# Reading a nanobody interface, mutation by mutation

Our target is a stress-response A/B barrel domain-containing protein from Mycosphaerellales.

Target sequence: MPIQRSTCFKLKSPEDAQNMIDAYKTVEQTQQRVSVPLQRAETDSRTYTESEHSTQDGKPYILSVRAHRTLDDPRSQGYNFIANTTFANMEDVKYYDEHCEAHQKLKVFAKDKVAGPPLVLHVET

Starting nanobody (VHH): QLQLVESGGGLVQAGGSMRLSCAASRNIQSFDVGWHRQAPGKQRELVAKILDGVPVYADSVKGRFTISRDNTKNTVYLQMNSLKVEDTAVYYCAARDWFFFATYWGQGTQVTVSS

Modelled complex:
Amino acid sequence: MPIQRSTCFKLKSPEDAQNMIDAYKTVEQTQQRVSVPLQRAETDSRTYTESEHSTQDGKPYILSVRAHRTLDDPRSQGYNFIANTTFANMEDVKYYDEHCEAHQKLKVFAKDKVAGPPLVLHVET
Amino acid sequence: QLQLVESGGGLVQAGGSMRLSCAASRNIQSFDVGWHRQAPGKQRELVAKILDGVPVYADSVKGRFTISRDNTKNTVYLQMNSLKVEDTAVYYCAARDWFFFATYWGQGTQVTVSS
Repeated sequence: MPIQRSTCFKLKSPEDAQNMIDAYKTVEQTQQRVSVPLQRAETDSRTYTESEHSTQDGKPYILSVRAHRTLDDPRSQGYNFIANTTFANMEDVKYYDEHCEAHQKLKVFAKDKVAGPPLVLHVET
Repeated sequence: QLQLVESGGGLVQAGGSMRLSCAASRNIQSFDVGWHRQAPGKQRELVAKILDGVPVYADSVKGRFTISRDNTKNTVYLQMNSLKVEDTAVYYCAARDWFFFATYWGQGTQVTVSS
């Protein structure tokens, strides 16, 4: 069952909304699932280290990425931006949160533009 | 779940140098990272952190310690030079995910500076 995720932000400035939309377009264009790099403190050879460096190609895995300004509504509780992402399963959601380079870059970009933690909701569709 | 594992601690003579490493089990590029320490009978204190890409140091270590990170290896480092007996402590790596307001701690590595 596909998983739809809504991530709602409180942007500090409405002017940042277009930059956030563009950042989510970059996620859509660059997202890929790759093998998790080996982090072995006890590995006995540089061969494992070299294998980590050689496993960079991956496959797209996010089914859909949409991001929008919200319309004004007093019930929005200060949320003014929403990203909707669709995944094939919860394993891909976990990858998005834990390993995805595109998502990590988005989080670095977004960090100084948000006024607090996002609201994150998942549904099965 | 994020795991942090410190290494590189041990015994060192005063005036010496030591480099601590902290390996993360997954990508932490978006995290604020830092080092804290706890001497016997004292509260855990900040030693160094990287805040929005800028290193910040406790006054007691400024000019002697250098924090760095290698995002390709998911590793945070602390280079400690001109070590003093007062630097003796358990050193803890910390990483904070601002997205979830969660702070993750390593188990710590002992640094002992002998006179």

The site combines a helical stretch of the target, including Gln104, Lys107, Val108 and Lys111, with a largely nonpolar loop from Val114 to Pro118. The binder approaches it with its variable loops, CDR1, CDR2 and CDR3. Residues are numbered sequentially along each chain, not by an antibody convention.

Every structure and outcome here is computed from models of the interface, not measured. Each candidate is made from the best design so far, the incumbent, and replaces it only by ranking higher.

## 1. S30A

Does S30A, in CDR1, weaken predicted binding?

Result: Yes, it does. The binder's Ser30 hydrogen-bonds to target Gln104 and rests against Lys107. With alanine, the complex cannot be modelled reliably. Since the mutation removes only a hydroxyl, that hydrogen bond probably helps position the loop.

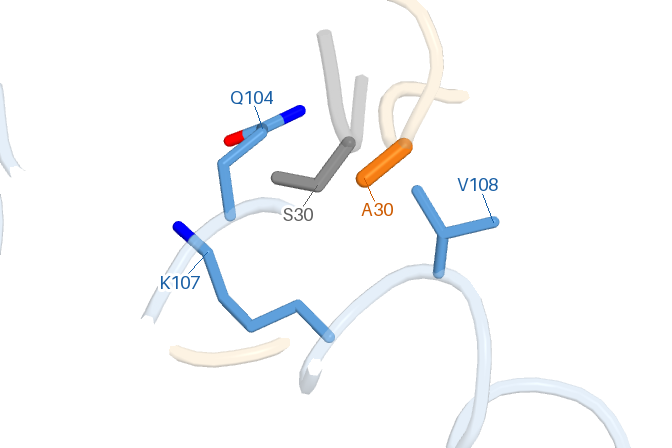
S30A near target Gln104, Lys107 and Val108, with the old side chain gray, the new one orange and the target's residues blue. Dashes in these pictures mark polar contacts in a single prediction; only those that persist from model to model count as bonds in the text.

## 2. Q29Y

In your view, is Q29Y, also in CDR1, a gain or a loss for binding?

Result: A predicted gain, and this candidate becomes the incumbent. Gln29 touches target Val108, whereas tyrosine lies across Gln104, Lys105 and Val108. The binder's Ser30 also gains a backbone hydrogen bond to target Gln104. A broad ring seems to seat the loop better along the helix.

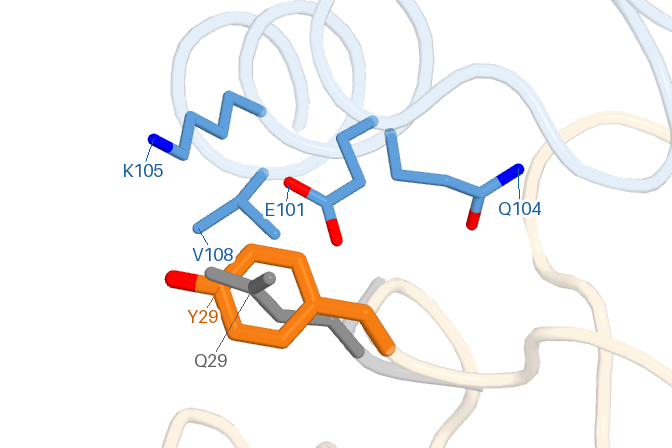
Q29Y beside target Glu101, Gln104, Lys105 and Val108.

## 3. D32R

Say whether D32R, in CDR1, raises predicted binding.

Result: It doesn't; it lowers it. Asp32 forms a salt bridge with target Lys111, while arginine finds no lasting partner. The binder's Arg26 also ends up near the similarly charged target Lys107. The likely cost is replacing an attraction with a positive charge beside a lysine-rich helix.

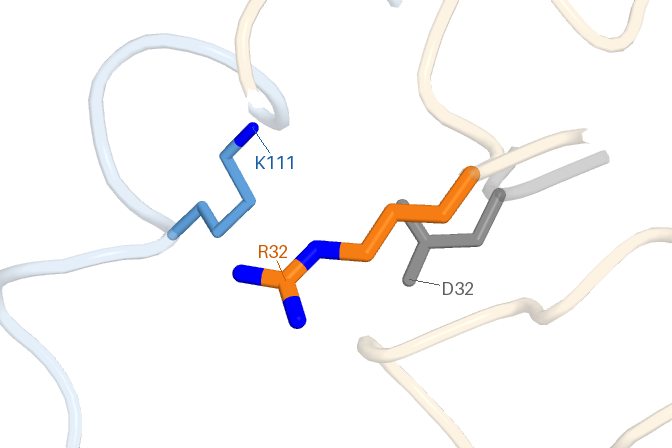
D32R with target Lys111.

## 4. Y29F

Does Y29F weaken binding in the model?

Result: Yes, it does. Phenylalanine touches target Gln104, Lys105 and Val108, just as tyrosine does. The hydroxyl therefore appears to contribute something, although the contacts do not show what.

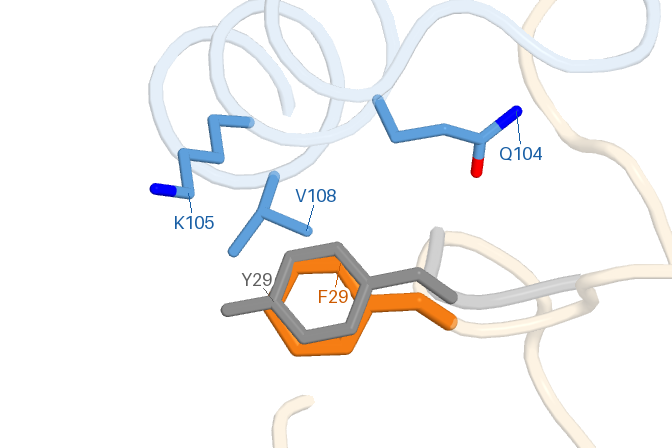
Y29F alongside target Gln104, Lys105 and Val108.

## 5. F100T

Would you call F100T, in CDR3, a gain or a loss for binding?

Result: A large predicted loss. In the incumbent, Phe100 leans against the target's Asp97; with threonine, no dependable binding arrangement emerges. A small, polar side chain may be unable to replace the ring, either against the target or in shaping CDR3.

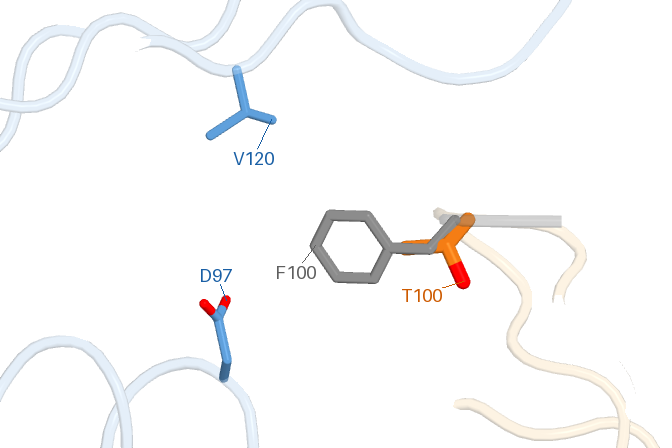
F100T laid onto the incumbent's pose, with target Asp97 and Val120.

## 6. F99V

Say whether F99V, in CDR3, raises predicted binding.

Result: It does, and F99V joins Q29Y in the incumbent. Phe99 contacts target Phe9, Lys107 and Pro118. Valine gives up Phe9, keeps the others and adds Ala110 and Lys111.

Elsewhere in the binder, Phe100 now reaches target Lys107 and Pro118, and Tyr29 gains a backbone hydrogen bond to target Gln104, although Trp98 loses target Lys107 and Val114. The smaller hydrophobic side chain plausibly lets CDR3 settle between the target's helix and loop.

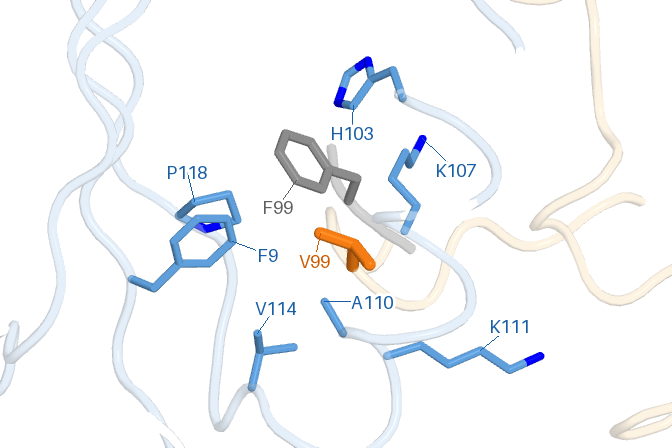
F99V among target Phe9, Lys107, Ala110, Lys111 and Pro118.

## 7. F100S

Is F100S expected to weaken binding?

Result: Yes, greatly. The binder's Phe100 now sits against target Lys107, Pro118 and Val120, and the serine candidate cannot be placed with confidence. Together with threonine, this suggests that small polar residues are poor partners for proline, valine and the hydrocarbon stem of lysine.

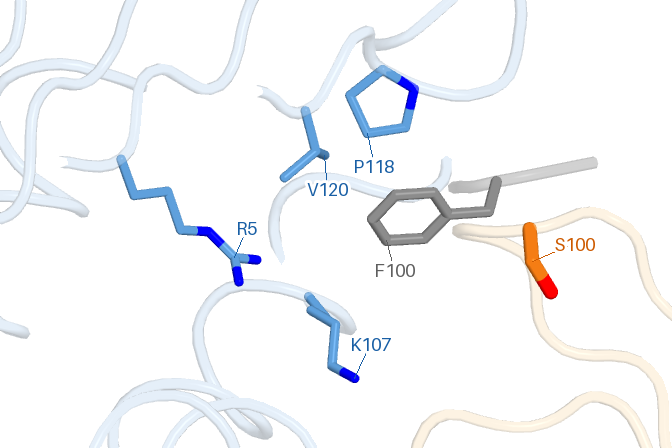
F100S with target Arg5, Lys107, Pro118 and Val120.

## 8. R26N

Would you kindly tell me whether R26N, in CDR1, is a gain or a loss for binding?

Result: A large predicted gain, so the incumbent now carries R26N, Q29Y and F99V. Arg26 hydrogen-bonds to the backbone of target Asp97 and touches Glu98, but it also lies near the positive Lys107. Asparagine keeps only the Glu98 contact.

Meanwhile, the binder's Asn27 gains a backbone hydrogen bond to target Gln104, and its Ser30 meets target Val108. Relief of charge repulsion and a closer-fitting loop probably outweigh the bond given up.

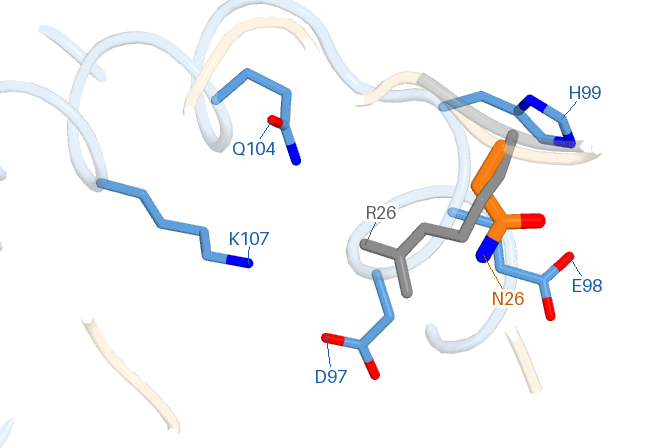
R26N near target Asp97, Glu98, Gln104 and Lys107.

## 9. I28L

Say whether I28L, in CDR1, raises computed binding.

Result: It doesn't; it lowers it sharply. Ile28 only grazes target Gln104, yet leucine leaves the binder's placement uncertain. Target contacts do not explain this. Perhaps isoleucine, which branches nearer the backbone, supports the shape of CDR1.

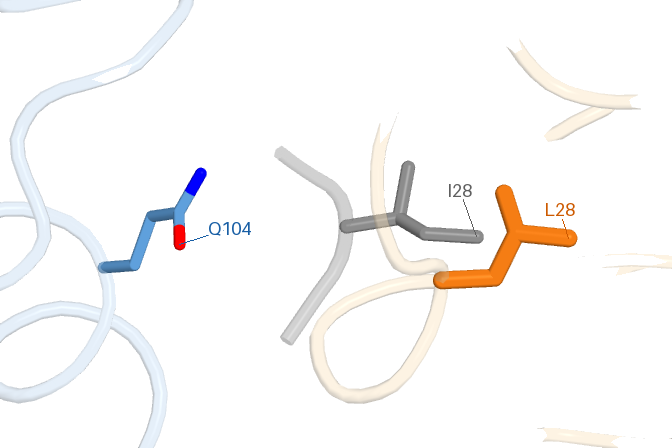
I28L with target Gln104.

## 10. F101Y

Does F101Y, in CDR3, weaken predicted binding?

Result: Yes, by a wide margin. Phe101 lies along target Val114, Ala115, Gly116 and Pro117, and tyrosine retains only Pro117. The binder also loses the backbone hydrogen bond from Asn27 to target Gln104, along with the contacts of Ser30 with target Val108 and Val99 with target Ala110. The added hydroxyl may fit this nonpolar loop poorly enough to disturb distant parts of the interface.

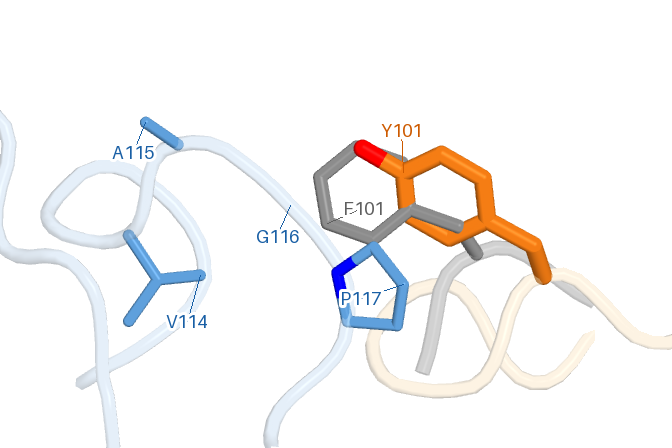
F101Y beside target Val114, Ala115, Gly116 and Pro117.

## 11. S30E

What do you expect of S30E, a gain or a loss for binding?

Result: A large loss, by the prediction. Ser30 now hydrogen-bonds to target Gln104 through both backbone and side chain, and nestles against Gln104, Lys107 and Val108. Glutamate yields no trustworthy model of the complex. Taken with alanine, this suggests the position needs both small size and a hydroxyl.

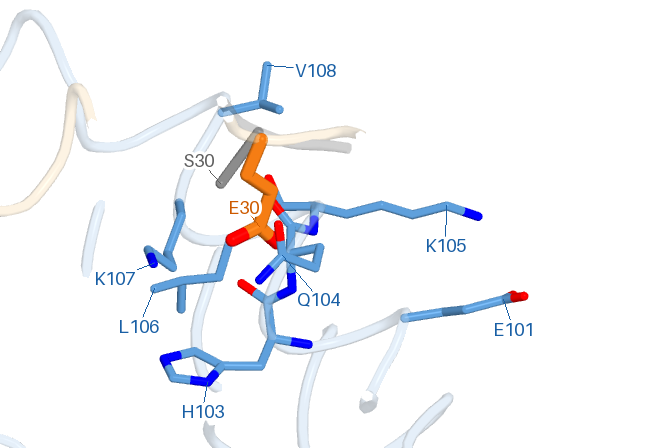
S30E laid onto the incumbent's pose, with target Gln104, Lys107, Val108 and their neighbors.

## 12. Y29K

Say whether Y29K raises binding in the model.

Result: It doesn't; it lowers it considerably. Lysine preserves the backbone hydrogen bond to target Gln104 but loses the ring's packing against Gln104 and Val108. A flexible, charged chain presumably covers this helix face less well than tyrosine.

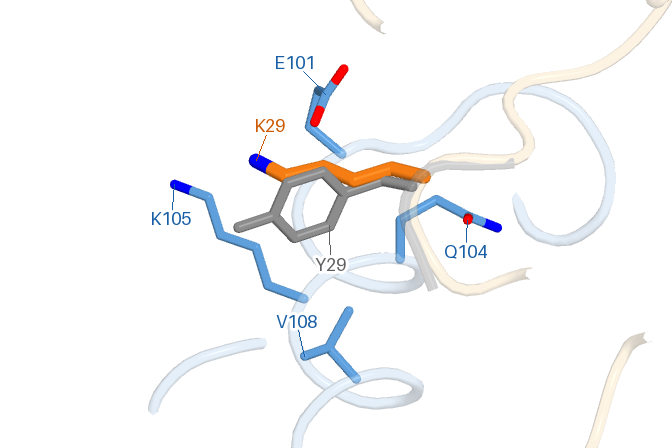
Y29K near target Glu101, Gln104, Lys105 and Val108.

## 13. F101I

Does F101I weaken computed binding?

Result: Yes, severely. Where phenylalanine spans target Val114 to Pro117, isoleucine merely brushes Pro117. The binder's Ser30 and Val99 again part from target Val108 and Ala110, respectively. Hydrophobicity alone seems insufficient here; reach and flatness probably matter too.

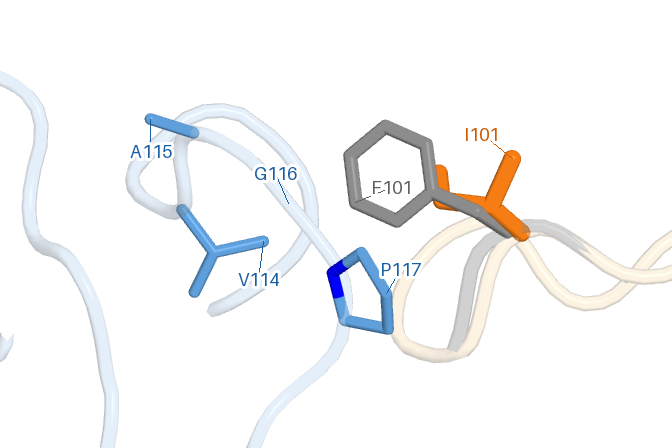
F101I with the target loop from Val114 to Pro117.

## 14. F101L

Would you judge F101L a gain or a loss for binding?

Result: A large computed loss. Leucine keeps none of phenylalanine's contacts with the target loop and makes no stable new ones. The binder shifts on the target, and its Val99 loses target Ala110. This suggests the ring helps set the orientation of the whole nanobody.

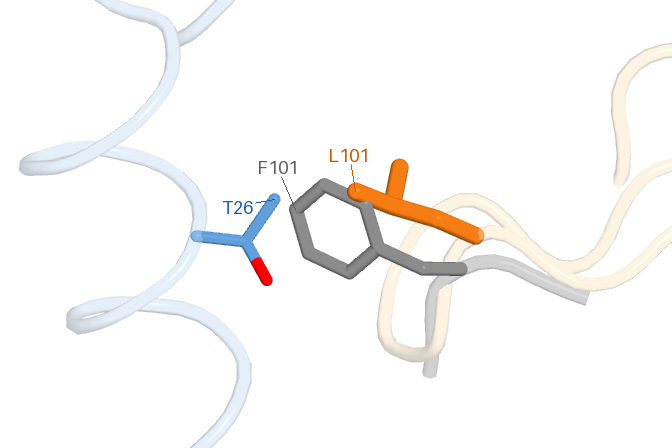
F101L, with the incumbent laid onto the new pose and target Thr26 drawn.

## 15. F101R

Say whether F101R raises predicted binding.

Result: It doesn't; it lowers it steeply. Phenylalanine's packing along target Val114 to Pro117 gives way to a complex too uncertain to interpret. Arginine has length, but that stretch has no acidic side chain to pair with its charge, a likely mismatch.

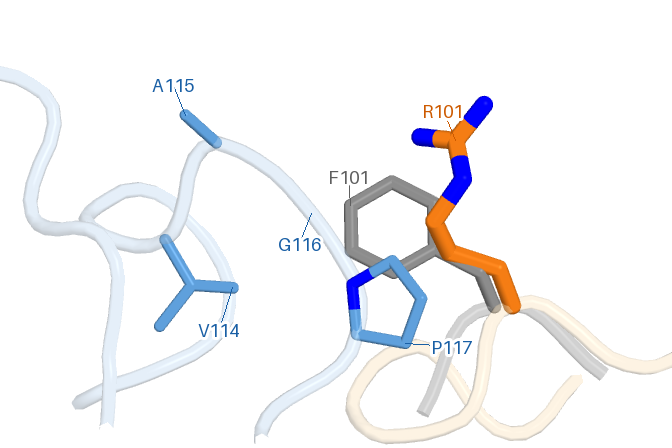
F101R laid onto the incumbent's pose, beside target Val114 to Pro117.

## 16. N27V

Is N27V, in CDR1, expected to weaken binding?

Result: Yes, greatly. Valine retains Asn27's backbone hydrogen bonds to target Glu98 and Gln104 and its packing against His99 and Gln104. It cannot make the side-chain hydrogen bond to the backbone of target His99.

The binder's Tyr29 gains packing and a hydrogen bond with target Glu101, but Ser30 loses its packing with target Gln104, and Val99 leaves target Pro118. These losses, perhaps with the missing bond, may account for the drop.

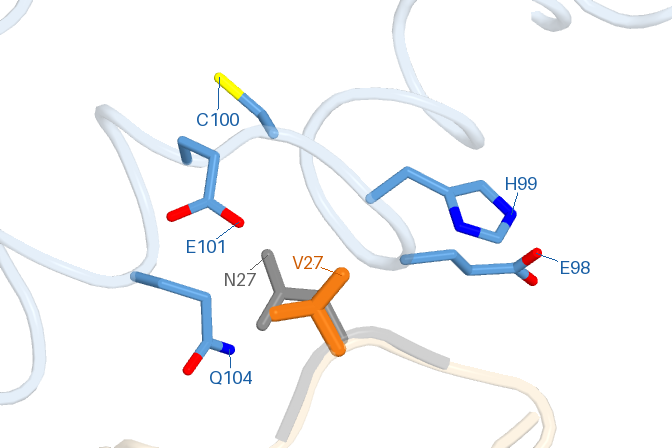
N27V among target Glu98, His99, Glu101 and Gln104.

## 17. N27W

In your view, is N27W a gain or a loss for binding?

Result: A large predicted loss. Tryptophan keeps asparagine's contacts, including a hydrogen bond to the backbone of target His99, and the binder's Ser25 adds a backbone hydrogen bond to that residue. However, binder Ser30, Trp98 and Val99 lose their packing with target Gln104, Lys111 and Pro118, respectively.

Keeping the His99 bond is therefore not enough. Both replacements loosen packing elsewhere, suggesting that asparagine fits without displacing the rest of the binder.

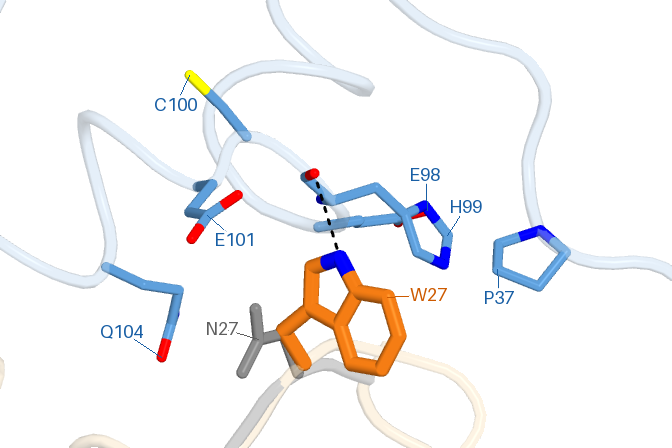
N27W with target Pro37, Glu98, His99 and Gln104.

## 18. F101W

Say whether F101W raises modelled binding.

Result: It doesn't; it lowers it, though less than the other mutations here. Tryptophan holds target Gly116 and Pro117 but loses Val114 and Ala115. The binder's Ser30 and Val99 also lose target Val108 and Ala110, respectively. The larger ring system seems only a partial substitute for phenylalanine.

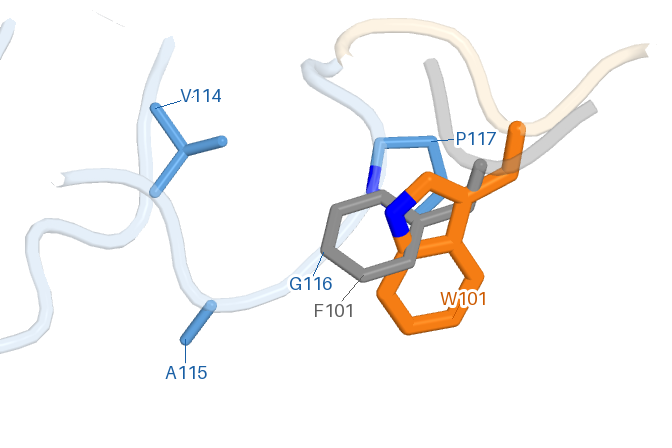
F101W alongside target Val114, Ala115, Gly116 and Pro117.

## What does this target want from a binder?

The best design carries R26N, Q29Y and F99V. It ranks far above the start, and its interface is predicted with confidence.

Final sequence: QLQLVESGGGLVQAGGSMRLSCAASNNIYSFDVGWHRQAPGKQRELVAKILDGVPVYADSVKGRFTISRDNTKNTVYLQMNSLKVEDTAVYYCAARDWVFFATYWGQGTQVTVSS

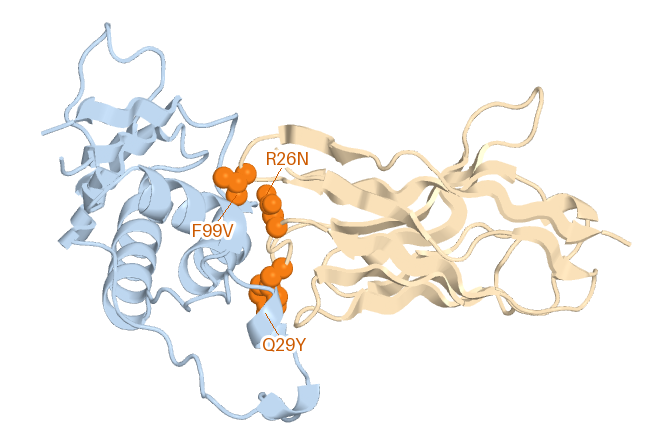
The whole final complex, with the target pale blue, the binder pale orange and the side chains that differ from the start as orange spheres.

Along the target's helical stretch, the predictions favor a closely fitted CDR1, with Asn27, Tyr29 and Ser30 all hydrogen-bonded to target Gln104. They prefer a compact amide at 27, a hydroxyl-bearing ring at 29 and a small hydroxyl side chain at 30. Isoleucine beats leucine at 28 despite scant target contact.

Near the target's lysines, they favor acidic or neutral partners. The binder's Asp32 and Asp52 form salt bridges with target Lys111, and its own Asp97 pairs with target Lys107, although only Asp32 is tested by mutation. Neutral asparagine is preferred to arginine at binder position 26.

In CDR3, they favor hydrophobic residues of particular shapes: a compact valine at 99, phenylalanine at 100 against target Lys107, Pro118 and Val120, and phenylalanine at 101 along target Val114 to Pro117.

The predictions argue against positive charge at binder positions 26, 29, 32 and 101, against small polar residues at 100, and against assuming that a similar-looking side chain will do the same job.